# Side-chain swaps in a minibinder against a Pcc1-like subunit

The target was the Pcc1-like subunit of the KEOPS complex from Haloarcula.

Target sequence: MTAPHQTRLTAEYSSADRARAIEQSIRPEINDIEGDRTTARLSRDGQRVELTVAASDLVALRAGINTWLTLRGVAENALVGRK

Starting binder sequence: PSIVERILAAAEGKVSAEEGRRRFEEFEASHPPSERREARVVARIVLSPSLSAAERRQAIENFVEGVGEDRLDLLNAEVAAVAWLRGQ

Folding the sequences together gives this model.
Amino acid sequence: MTAPHQTRLTAEYSSADRARAIEQSIRPEINDIEGDRTTARLSRDGQRVELTVAASDLVALRAGINTWLTLRGVAENALVGRK
Amino acid sequence: PSIVERILAAAEGKVSAEEGRRRFEEFEASHPPSERREARVVARIVLSPSLSAAERRQAIENFVEGVGEDRLDLLNAEVAAVAWLRGQ
């Protein structure tokens, strides 16, 4: 029922519209990332976007975290650019 | 026209549904889905309803600056695909 390894990753954006754009850009990828060892839940509350990753082992957890950080970085770069 | 202009035309609905599907199918035959994940994310940012035309152009330019011009064919294909699906 509860996977033994999980983490919550949170980001806050300057507006609710920006947070929604980030969420909408990544949400369809959840099904492509989930598998036998990993589940993911994405939610948004106003300006805050939260991803919970749960995995059966630490290798799968780390891989899931890295994938989401990569996708989040790509979306953020498109929306606001690199500094 | 430049590839950036072609992407903008697709994002603005100036590409027919048939042309959008054709572009996606030709591209998909040559690129595995795993290679296209980041471009799909960017395409959805480009097509976000809250973006103005200027913001849409900026998002494409940010993609070029971030990952290079060699990825623009991926973005072009994904923008056309998403625009096509929205027209379904």
């Amino acid at each position: 029922m509860t996977a033994p390894h999980q983490t919550r990753l949170t980001a806050e954006y300057s507006s609710a519209d920006r947070a929604r754009a980030i969420e909408q850009s990544i949400r369809p990828e959840i099904n492509d990332i989930e598998g036998d060892r990993t589940t993911a839940r994405l939610s948004r509350d106003g300006q805050r976007v939260e991803l919970t990753v749960a995995a059966s082992d630490l290798v799968a957890l780390r891989a899931g975290i890295n994938t989401w950080l990569t996708l989040r970085g790509v979306a953020e770069n498109a929306l606001v650019g690199r500094k | 026209p430049s590839i950036v202009e072609r992407i903008l035309a697709a994002a603005e609905g100036k590409v027919s549904a048939e042309e959008g599907r054709r572009r996606f199918e030709e591209f998909e035959a040559s690129h595995p889905p795993s290679e296209r994940r980041e471009a799909r994310v960017v395409a959805r940012i480009v097509l976000s309803p809250s973006l103005s035309a200027a913001e849409r152009r900026q998002a494409i330019e940010n993609f070029v600056e971030g990952v290079g011009e060699d990825r623009l064919d991926l973005l072009n294909a994904e923008v056309a695909a998403v625009a096509w699906l929205r027209g379904q």

All structures, and the direction of every change in binding, came from computation and were not checked by experiment.

## Leu42 and Trp59

The first candidate put leucine in place of Val42 and tryptophan in place of Ala59 in the binder, and predicted binding was greatly reduced. On helix 3, position 42 moved its contact from target Ala78 to Val74. On helix 4, the tryptophan still lay against target Ala78 and added a hydrogen bond to its backbone, but binder Asn62 lost its hydrogen bonds to target Asn77 and Ala78. The larger side chains may have crowded this patch, and neither was kept.

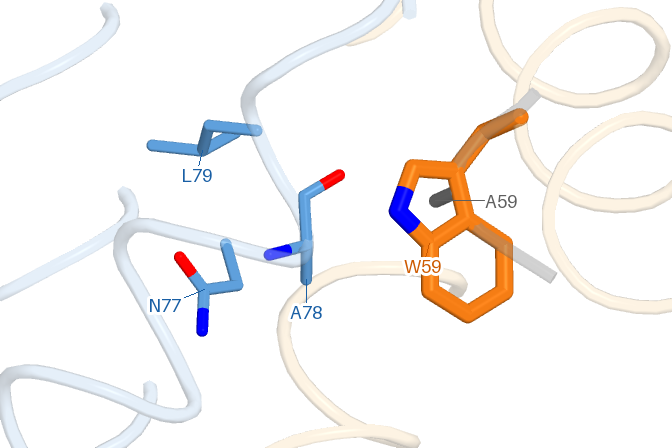
Tryptophan in place of Ala59 near target Asn77, Ala78 and Leu79, with the old side chain gray, the new one orange and target residues blue. Each close-up shows one of several predicted models, with close polar atoms joined by dashes; the text goes by what most predictions agree on, which may be fewer bonds.

## Tyr84

Tyrosine in place of Trp84 improved predicted binding over the starting design. Neither ring made lasting contact with the target from this site on binder helix 5, so the contacts did not explain the gain. The swap was carried forward.

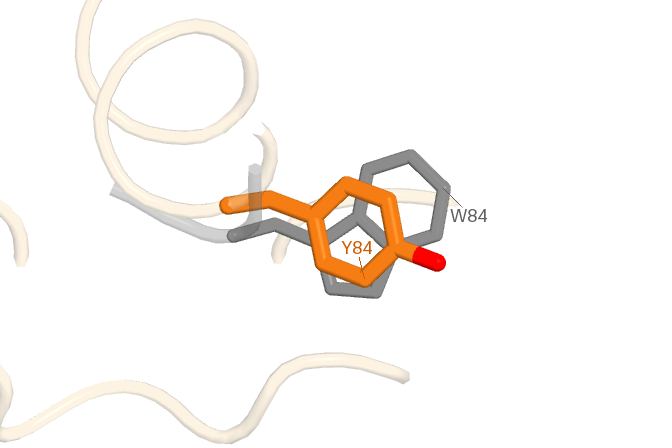
Tyrosine in place of Trp84, with no target residue near enough to show.

## Leu34 and Phe66

With leucine in place of Ser34 and phenylalanine in place of Gly66, predicted binding was reduced relative to the best design so far. Position 34, on helix 3, remained without a stable partner. On helix 4, phenylalanine rested against target Asn77, which glycine had only grazed, but the backbone of binder Asn62 lost its hydrogen bond to that residue. This loss may have outweighed the new packing, and the candidate was dropped.

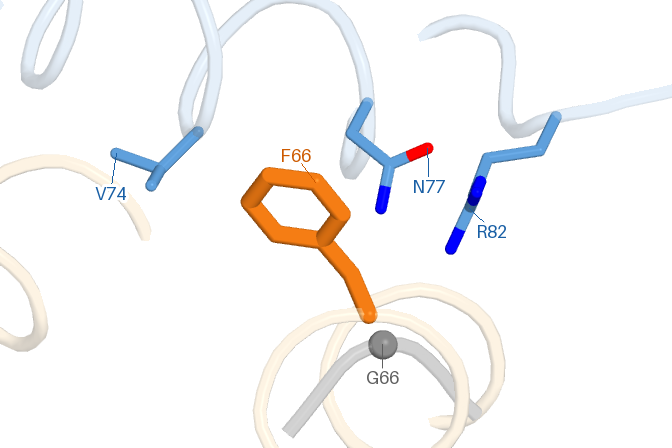
Phenylalanine in place of Gly66, with target Val74, Asn77 and Arg82.

## Leu9 and Leu34

Leucine in place of both Ala9 and Ser34 improved predicted binding. Position 9, on helix 1, had no persistent target contact before or after, whereas binder Leu34 now reached target Thr70. Binder Glu38 also gained target Thr70, and binder Val41 gained target Ile26 and Leu71. In exchange, binder Ile45 left target Ala21 and Ile22, and binder Ser50 left target Asp17. Better nonpolar packing around target Thr70 and Leu71 was a plausible cause, though neither swap was tested alone. Both were carried forward.

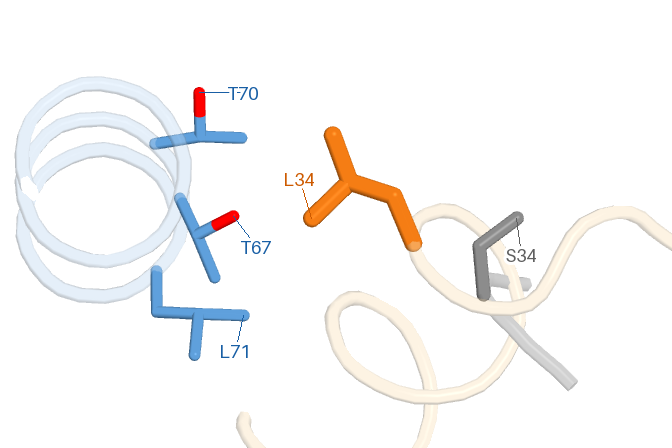
Leucine in place of Ser34, with target Thr67, Thr70 and Leu71.

## Ile44 and Lys59

Isoleucine in place of Arg44, together with lysine in place of Ala59, sharply reduced predicted binding. From helix 3, the arginine had lain across target Ser25 and Pro28, hydrogen-bonded to the Ser25 backbone and formed a salt bridge with target Glu29. Isoleucine, whose side chain can make neither polar interaction, met target Leu71 in a shifted pose, while the lysine found no stable partner. The binder's loop residues Ser50 and Leu51 also lost target Arg82. Both swaps were discarded.

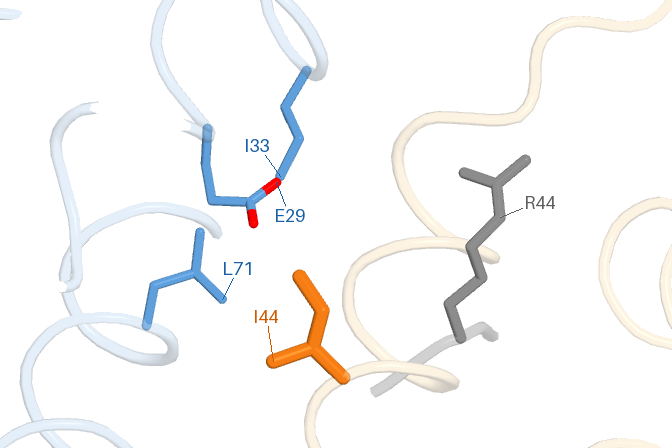
Isoleucine in place of Arg44 near target Glu29, Ile33 and Leu71, with the old binder superimposed on the new pose.

## Asn40 and Thr62

The next candidate carried asparagine in place of Arg40 and threonine in place of Asn62, and its predicted binding was much reduced. Binder Arg40, on helix 3, had formed salt bridges with target Glu29 and Asp32, whereas the shorter, neutral asparagine only brushed Glu29. Binder Asn62, on helix 4, had hydrogen-bonded to the backbone of target Asn77, Ala78 and Val80, a stretch that threonine scarcely reached. Either loss could have been responsible, and neither swap was retained.

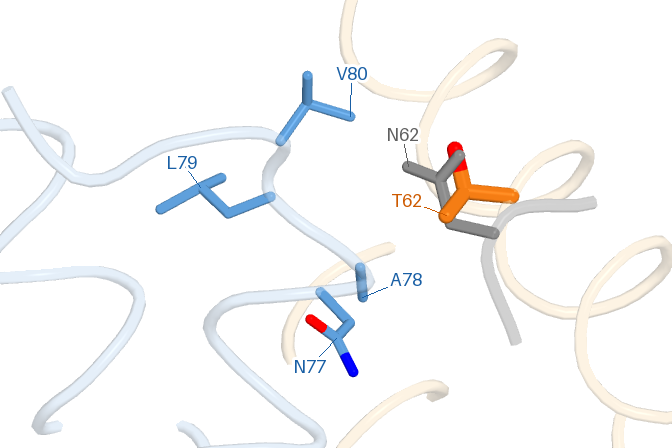
Threonine in place of Asn62, with target Asn77, Ala78, Leu79 and Val80.

## Val45 and Asn48

Valine in place of Ile45 and asparagine in place of Ser48 left predicted binding essentially unchanged. The smaller valine, on helix 3, held target Ala78 and Leu79 but gave up Ser25 and Ala75. In the following loop, asparagine hydrogen-bonded to target Gln24, where serine had made no lasting contact. The effects may have cancelled, and the best design so far stood.

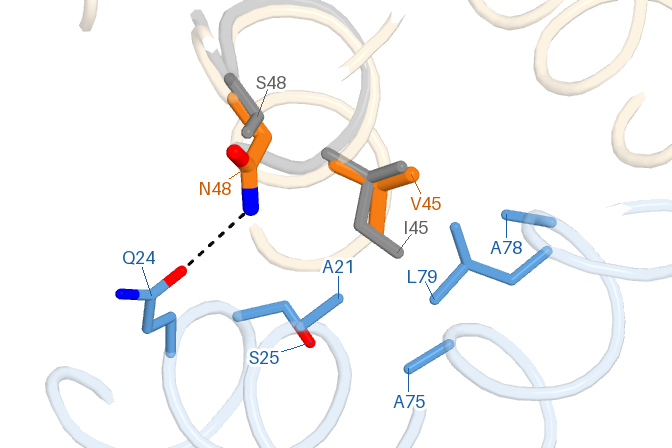
Valine in place of Ile45 and asparagine in place of Ser48, with target Gln24, Ser25, Ala75, Ala78 and Leu79.

## Val45

On its own, valine in place of Ile45 greatly reduced predicted binding. It retained target Ala75, Ala78 and Leu79 but lost Ser25, while binder Val42 and Leu51 lost target Ala78 and Arg82, respectively. Isoleucine's extra carbon apparently helped fill this largely nonpolar patch, and the swap was rejected. The comparison also suggested that binder Asn48 had compensated for valine in the previous candidate.

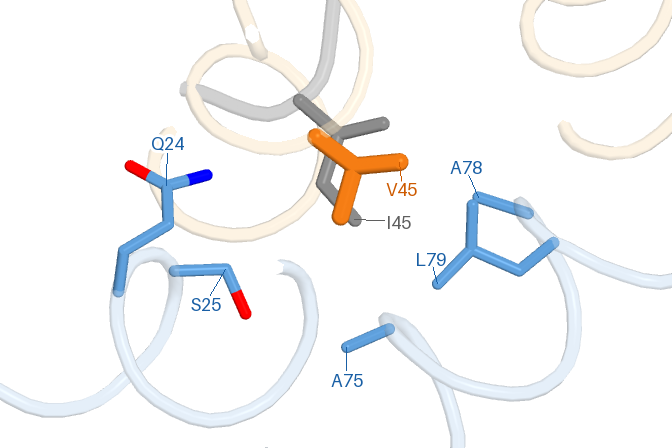
Valine in place of Ile45, with target Ser25, Ala75, Ala78 and Leu79.

## Ser34 and Trp84

Serine in place of Leu34 and tryptophan in place of Tyr84 restored two starting residues, and predicted binding was strongly reduced. Serine gave up target Thr70, binder Val41 lost target Ile26 and Leu71, and binder Val42 lost target Val74. Position 84 again had no stable contact. Looser packing along helix 3 was a likely contributor, although the tryptophan could also have mattered. Binder Leu34 and Tyr84 stayed.

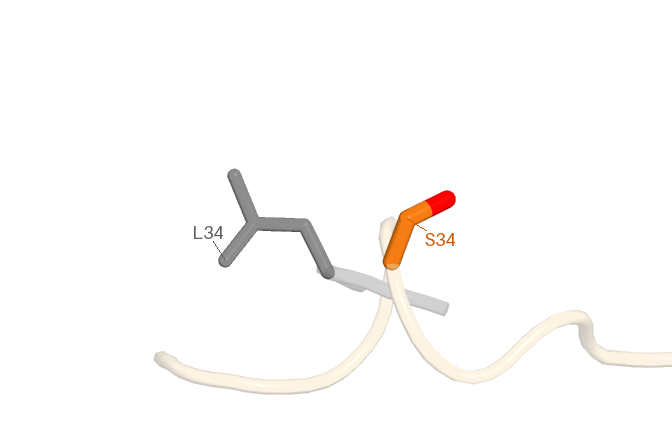
Serine in place of Leu34, with the old binder superimposed on the new pose and no target residue within drawing range.

## Lys45 and Phe55

Lysine in place of Ile45, combined with phenylalanine in place of Glu55, severely reduced predicted binding, and the binder could not be placed reliably. The isoleucine had sat among target Ser25, Ala75, Ala78 and Leu79, and the glutamate, on helix 4, had formed a salt bridge with target Arg82. Burying a charge or removing that bridge could each have been costly, but the new contacts were unknown. The candidate was dropped.

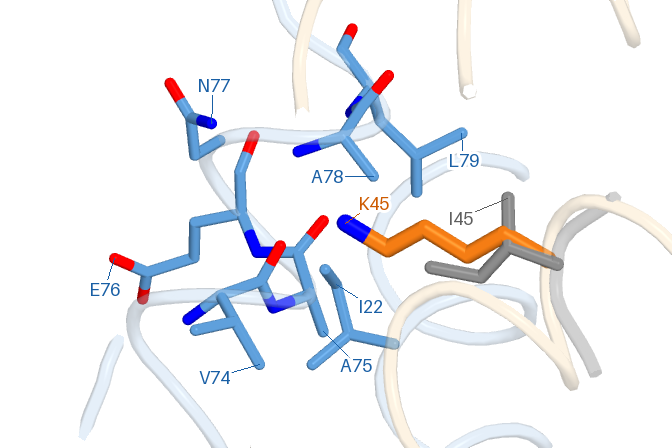
Lysine in place of Ile45, superimposed on the earlier design's pose near target Ile22, Ala75, Ala78 and Leu79.

## Val55

With valine in place of Glu55 as the only swap, predicted binding was greatly reduced. Short and uncharged, valine kept neither the packing nor the salt bridge with target Arg82. Binder Asn62 gained target Gly81, but binder Leu34 and Glu38 left target Thr70, and binder Arg40 lost its bridge to target Asp32. The glutamate, which was retained, seemed to help seat the whole binder.

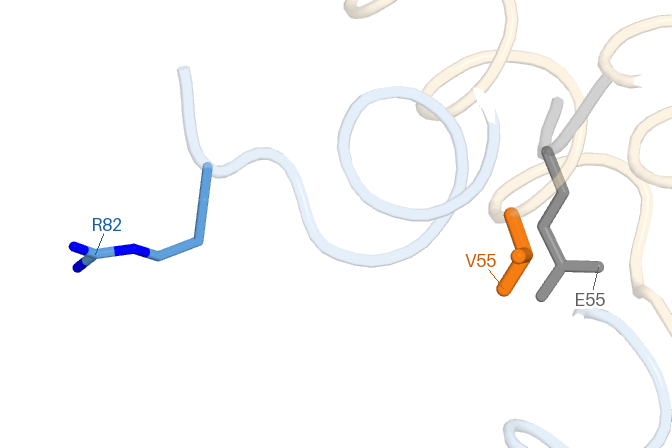
Valine in place of Glu55, with target Arg82.

## Arg34 and Asn50

Arginine in place of Leu34 and asparagine in place of Ser50 brought a large reduction in predicted binding. Arginine lost the leucine's contact with target Thr70, and position 50 held target Arg82 through its backbone alone, without serine's additional hydrogen bond. Although binder Arg37 gained target Thr67, binder Val41 and Val42 lost packing around target Leu71 and Val74. A charged residue at position 34 may have suited this surface poorly. Neither swap was kept.

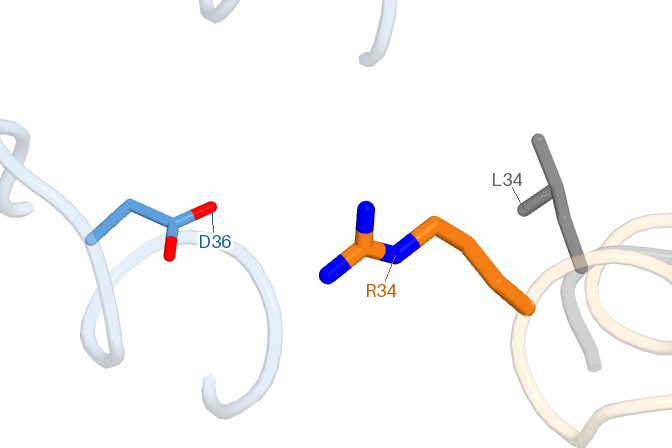
Arginine in place of Leu34 near target Asp36, with the old binder superimposed on the new pose.

## Asp50 and Leu63

When aspartate stood in place of Ser50 and leucine in place of Phe63, predicted binding was markedly reduced. Position 50 traded its hydrogen bonds with target Arg82 for a salt bridge with target Arg20, and position 63, on helix 4, lost a glancing contact with target Asn77. Helix 3 also shed contacts with target Thr70, Leu71 and Val74. The new charge pair apparently could not offset these changes, and the candidate was set aside.

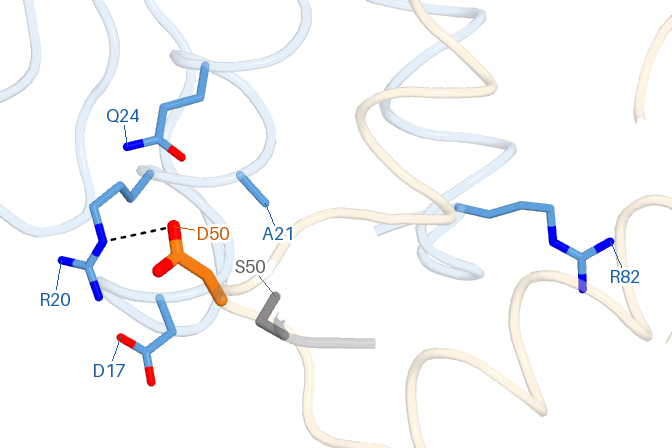
Aspartate in place of Ser50, with target Asp17, Arg20 and Arg82.

## Ser34 and Ala66

Serine in place of Leu34, this time with alanine in place of Gly66, reduced predicted binding. Alanine, like glycine, only skimmed target Asn77. Serine lost target Thr70, and other binder contacts shifted away from target Thr70, Leu71 and Val74 toward Asp17, Ala21 and Ile22. This largely reversed the changes seen when binder Leu34 was adopted, suggesting that it helped hold its end of helix 3 against the target. Both swaps were discarded.

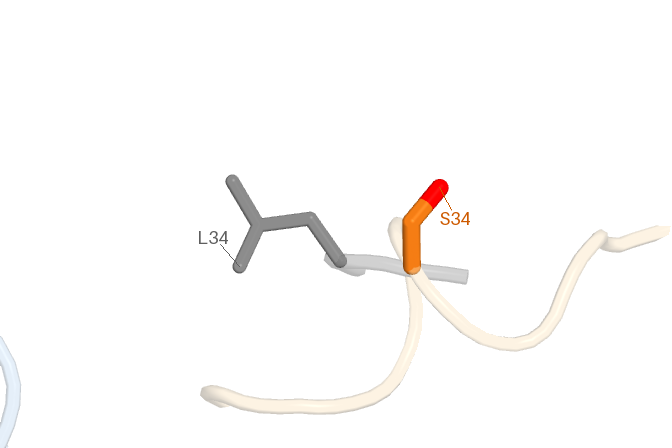
Serine in place of Leu34, with the old binder overlaid on the new pose and no target residue close enough to show.

## Tyr42 and Arg55

For tyrosine in place of Val42 and arginine in place of Glu55, predicted binding was heavily reduced. Tyrosine touched target Val74 and Ala78 as valine had. Arginine, however, lost the salt bridge to target Arg82 and brought a positive charge near target Arg18. Binder Ser50 also lost its hydrogen bonds to target Arg82. Charge reversal was the likelier cause, though tyrosine's bulk could not be excluded, and neither swap was adopted.

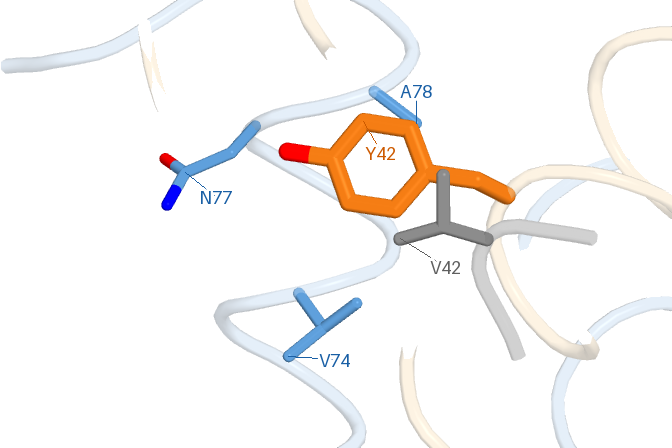
Tyrosine in place of Val42, with target Val74, Asn77 and Ala78.

## Ser41 and His44

Serine in place of Val41 and histidine in place of Arg44 greatly reduced predicted binding and left no trustworthy model of the complex. The valine had occupied the middle of helix 3, against target Ser25, Ile26, Leu71, Val74 and Ala75, and the arginine had paired with target Glu29. Serine was probably too small and polar for the first role, and histidine too short and weakly charged for the second. The candidate was rejected.

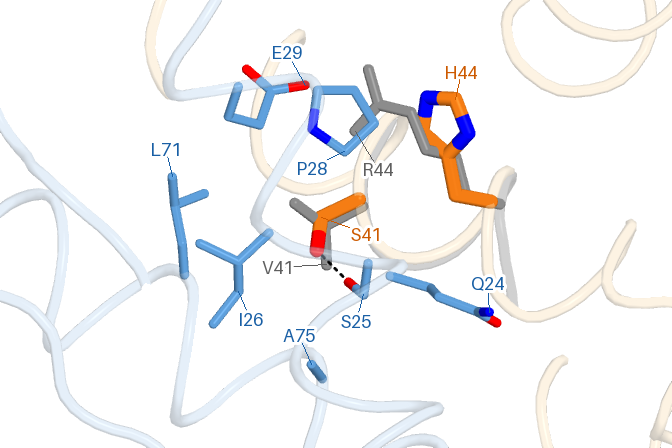
Serine in place of Val41 and histidine in place of Arg44, with target Ser25, Ile26, Pro28, Glu29, Leu71 and Ala75.

## Ser44

A single swap, serine in place of Arg44, strongly reduced predicted binding. Serine still touched target Ser25 but lost the hydrogen bond to its backbone, the packing against target Pro28 and the salt bridge with target Glu29. Binder Leu34, Val41 and Val42 lost contacts too. This isolated the value of the arginine, which presumably lay in combining reach with charge, and it was retained.

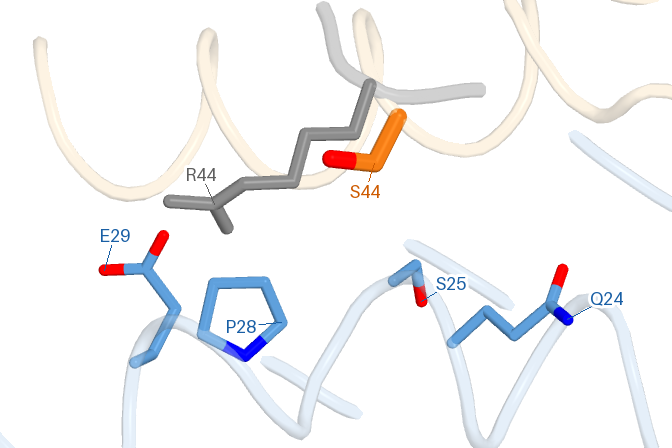
Serine in place of Arg44, with target Gln24, Ser25, Pro28 and Glu29.

## Phe51

With phenylalanine in place of Leu51, predicted binding was much reduced. The ring lay against target Arg82 as leucine had, but binder Ser50 lost its backbone hydrogen bond to that arginine, and binder Glu55 no longer packed against it. The larger, rigid side chain may have disturbed its neighbours while preserving its own contact. Leucine stayed in the loop.

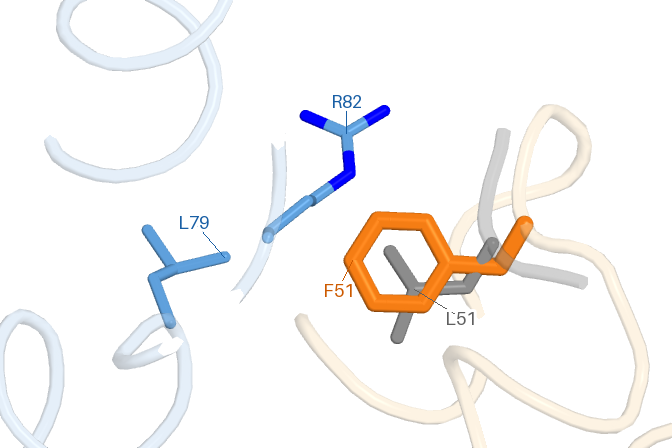
Phenylalanine in place of Leu51, with target Leu79 and Arg82.

## Val39 and Phe66

Valine in place of Ala39 and phenylalanine in place of Gly66 improved predicted binding. Position 39, on helix 3, made no lasting target contact with either residue. Phenylalanine covered target Val74 and Asn77, supplying nonpolar surface that glycine lacked. Binder Leu34 gained target Leu71 and binder Ile45 regained target Ala21 and Ile22, while binder Glu38 and Val41 gave up some packing. Both swaps were kept.

Binder Leu34 and Phe66 had earlier reduced predicted binding in a candidate lacking Leu9 and Val39. Residues outside the interface may therefore have influenced how the pair sat on the target.

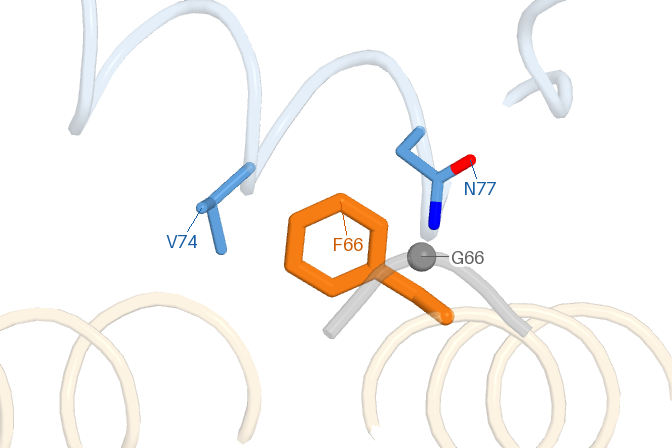
Phenylalanine in place of Gly66, with target Val74 and Asn77.

## Leu9, Leu34, Val39, Phe66 and Tyr84 together

That candidate was the best overall, with a confidently modelled interface and greatly improved predicted binding relative to the start. It carried leucine in place of Ala9 and Ser34, valine in place of Ala39, phenylalanine in place of Gly66 and tyrosine in place of Trp84.

Final binder sequence: PSIVERILLAAEGKVSAEEGRRRFEEFEASHPPLERREVRVVARIVLSPSLSAAERRQAIENFVEFVGEDRLDLLNAEVAAVAYLRGQ

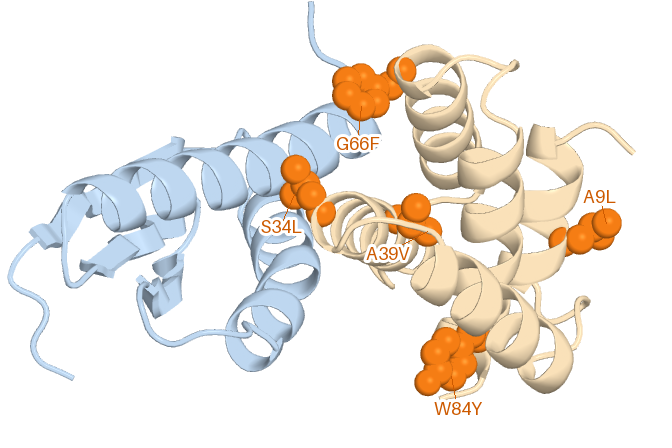
The final complex, with the target pale blue, the binder pale orange and side chains that differ from the start as orange spheres.

The predictions favored an interface carried by binder helix 3, with aliphatic side chains on the target's nonpolar surface: Leu34 against target Thr70 and Leu71, Val41 against target Ser25 and Ala75, and Ile45 spanning target Ala21, Ile22, Ala78 and Leu79. Beside these, they favored long, positive side chains, with binder Arg37, Arg40 and Arg44 facing the acidic patch of target Glu29 and Asp32.

On helix 4, they favored binder Asn62 for hydrogen bonds to the target backbone at Asn77 and Ala78, and, in the final sequence context, an aromatic ring at binder position 66. Binder Ser50, Leu51 and Glu55 were best left alone, although their contacts with target Arg82 did not persist in the final model. Tyrosine was preferred at binder position 84 for no reason evident from the contacts.

The predictions disfavored shortening binder Arg44, shortening Ile45 without compensation, enlarging Leu51 and removing the negative charge at position 55. Less certainly, because these swaps came in pairs, they also disfavored polar or charged residues at binder positions 34, 41 and 45, and added bulk at positions 42 and 59.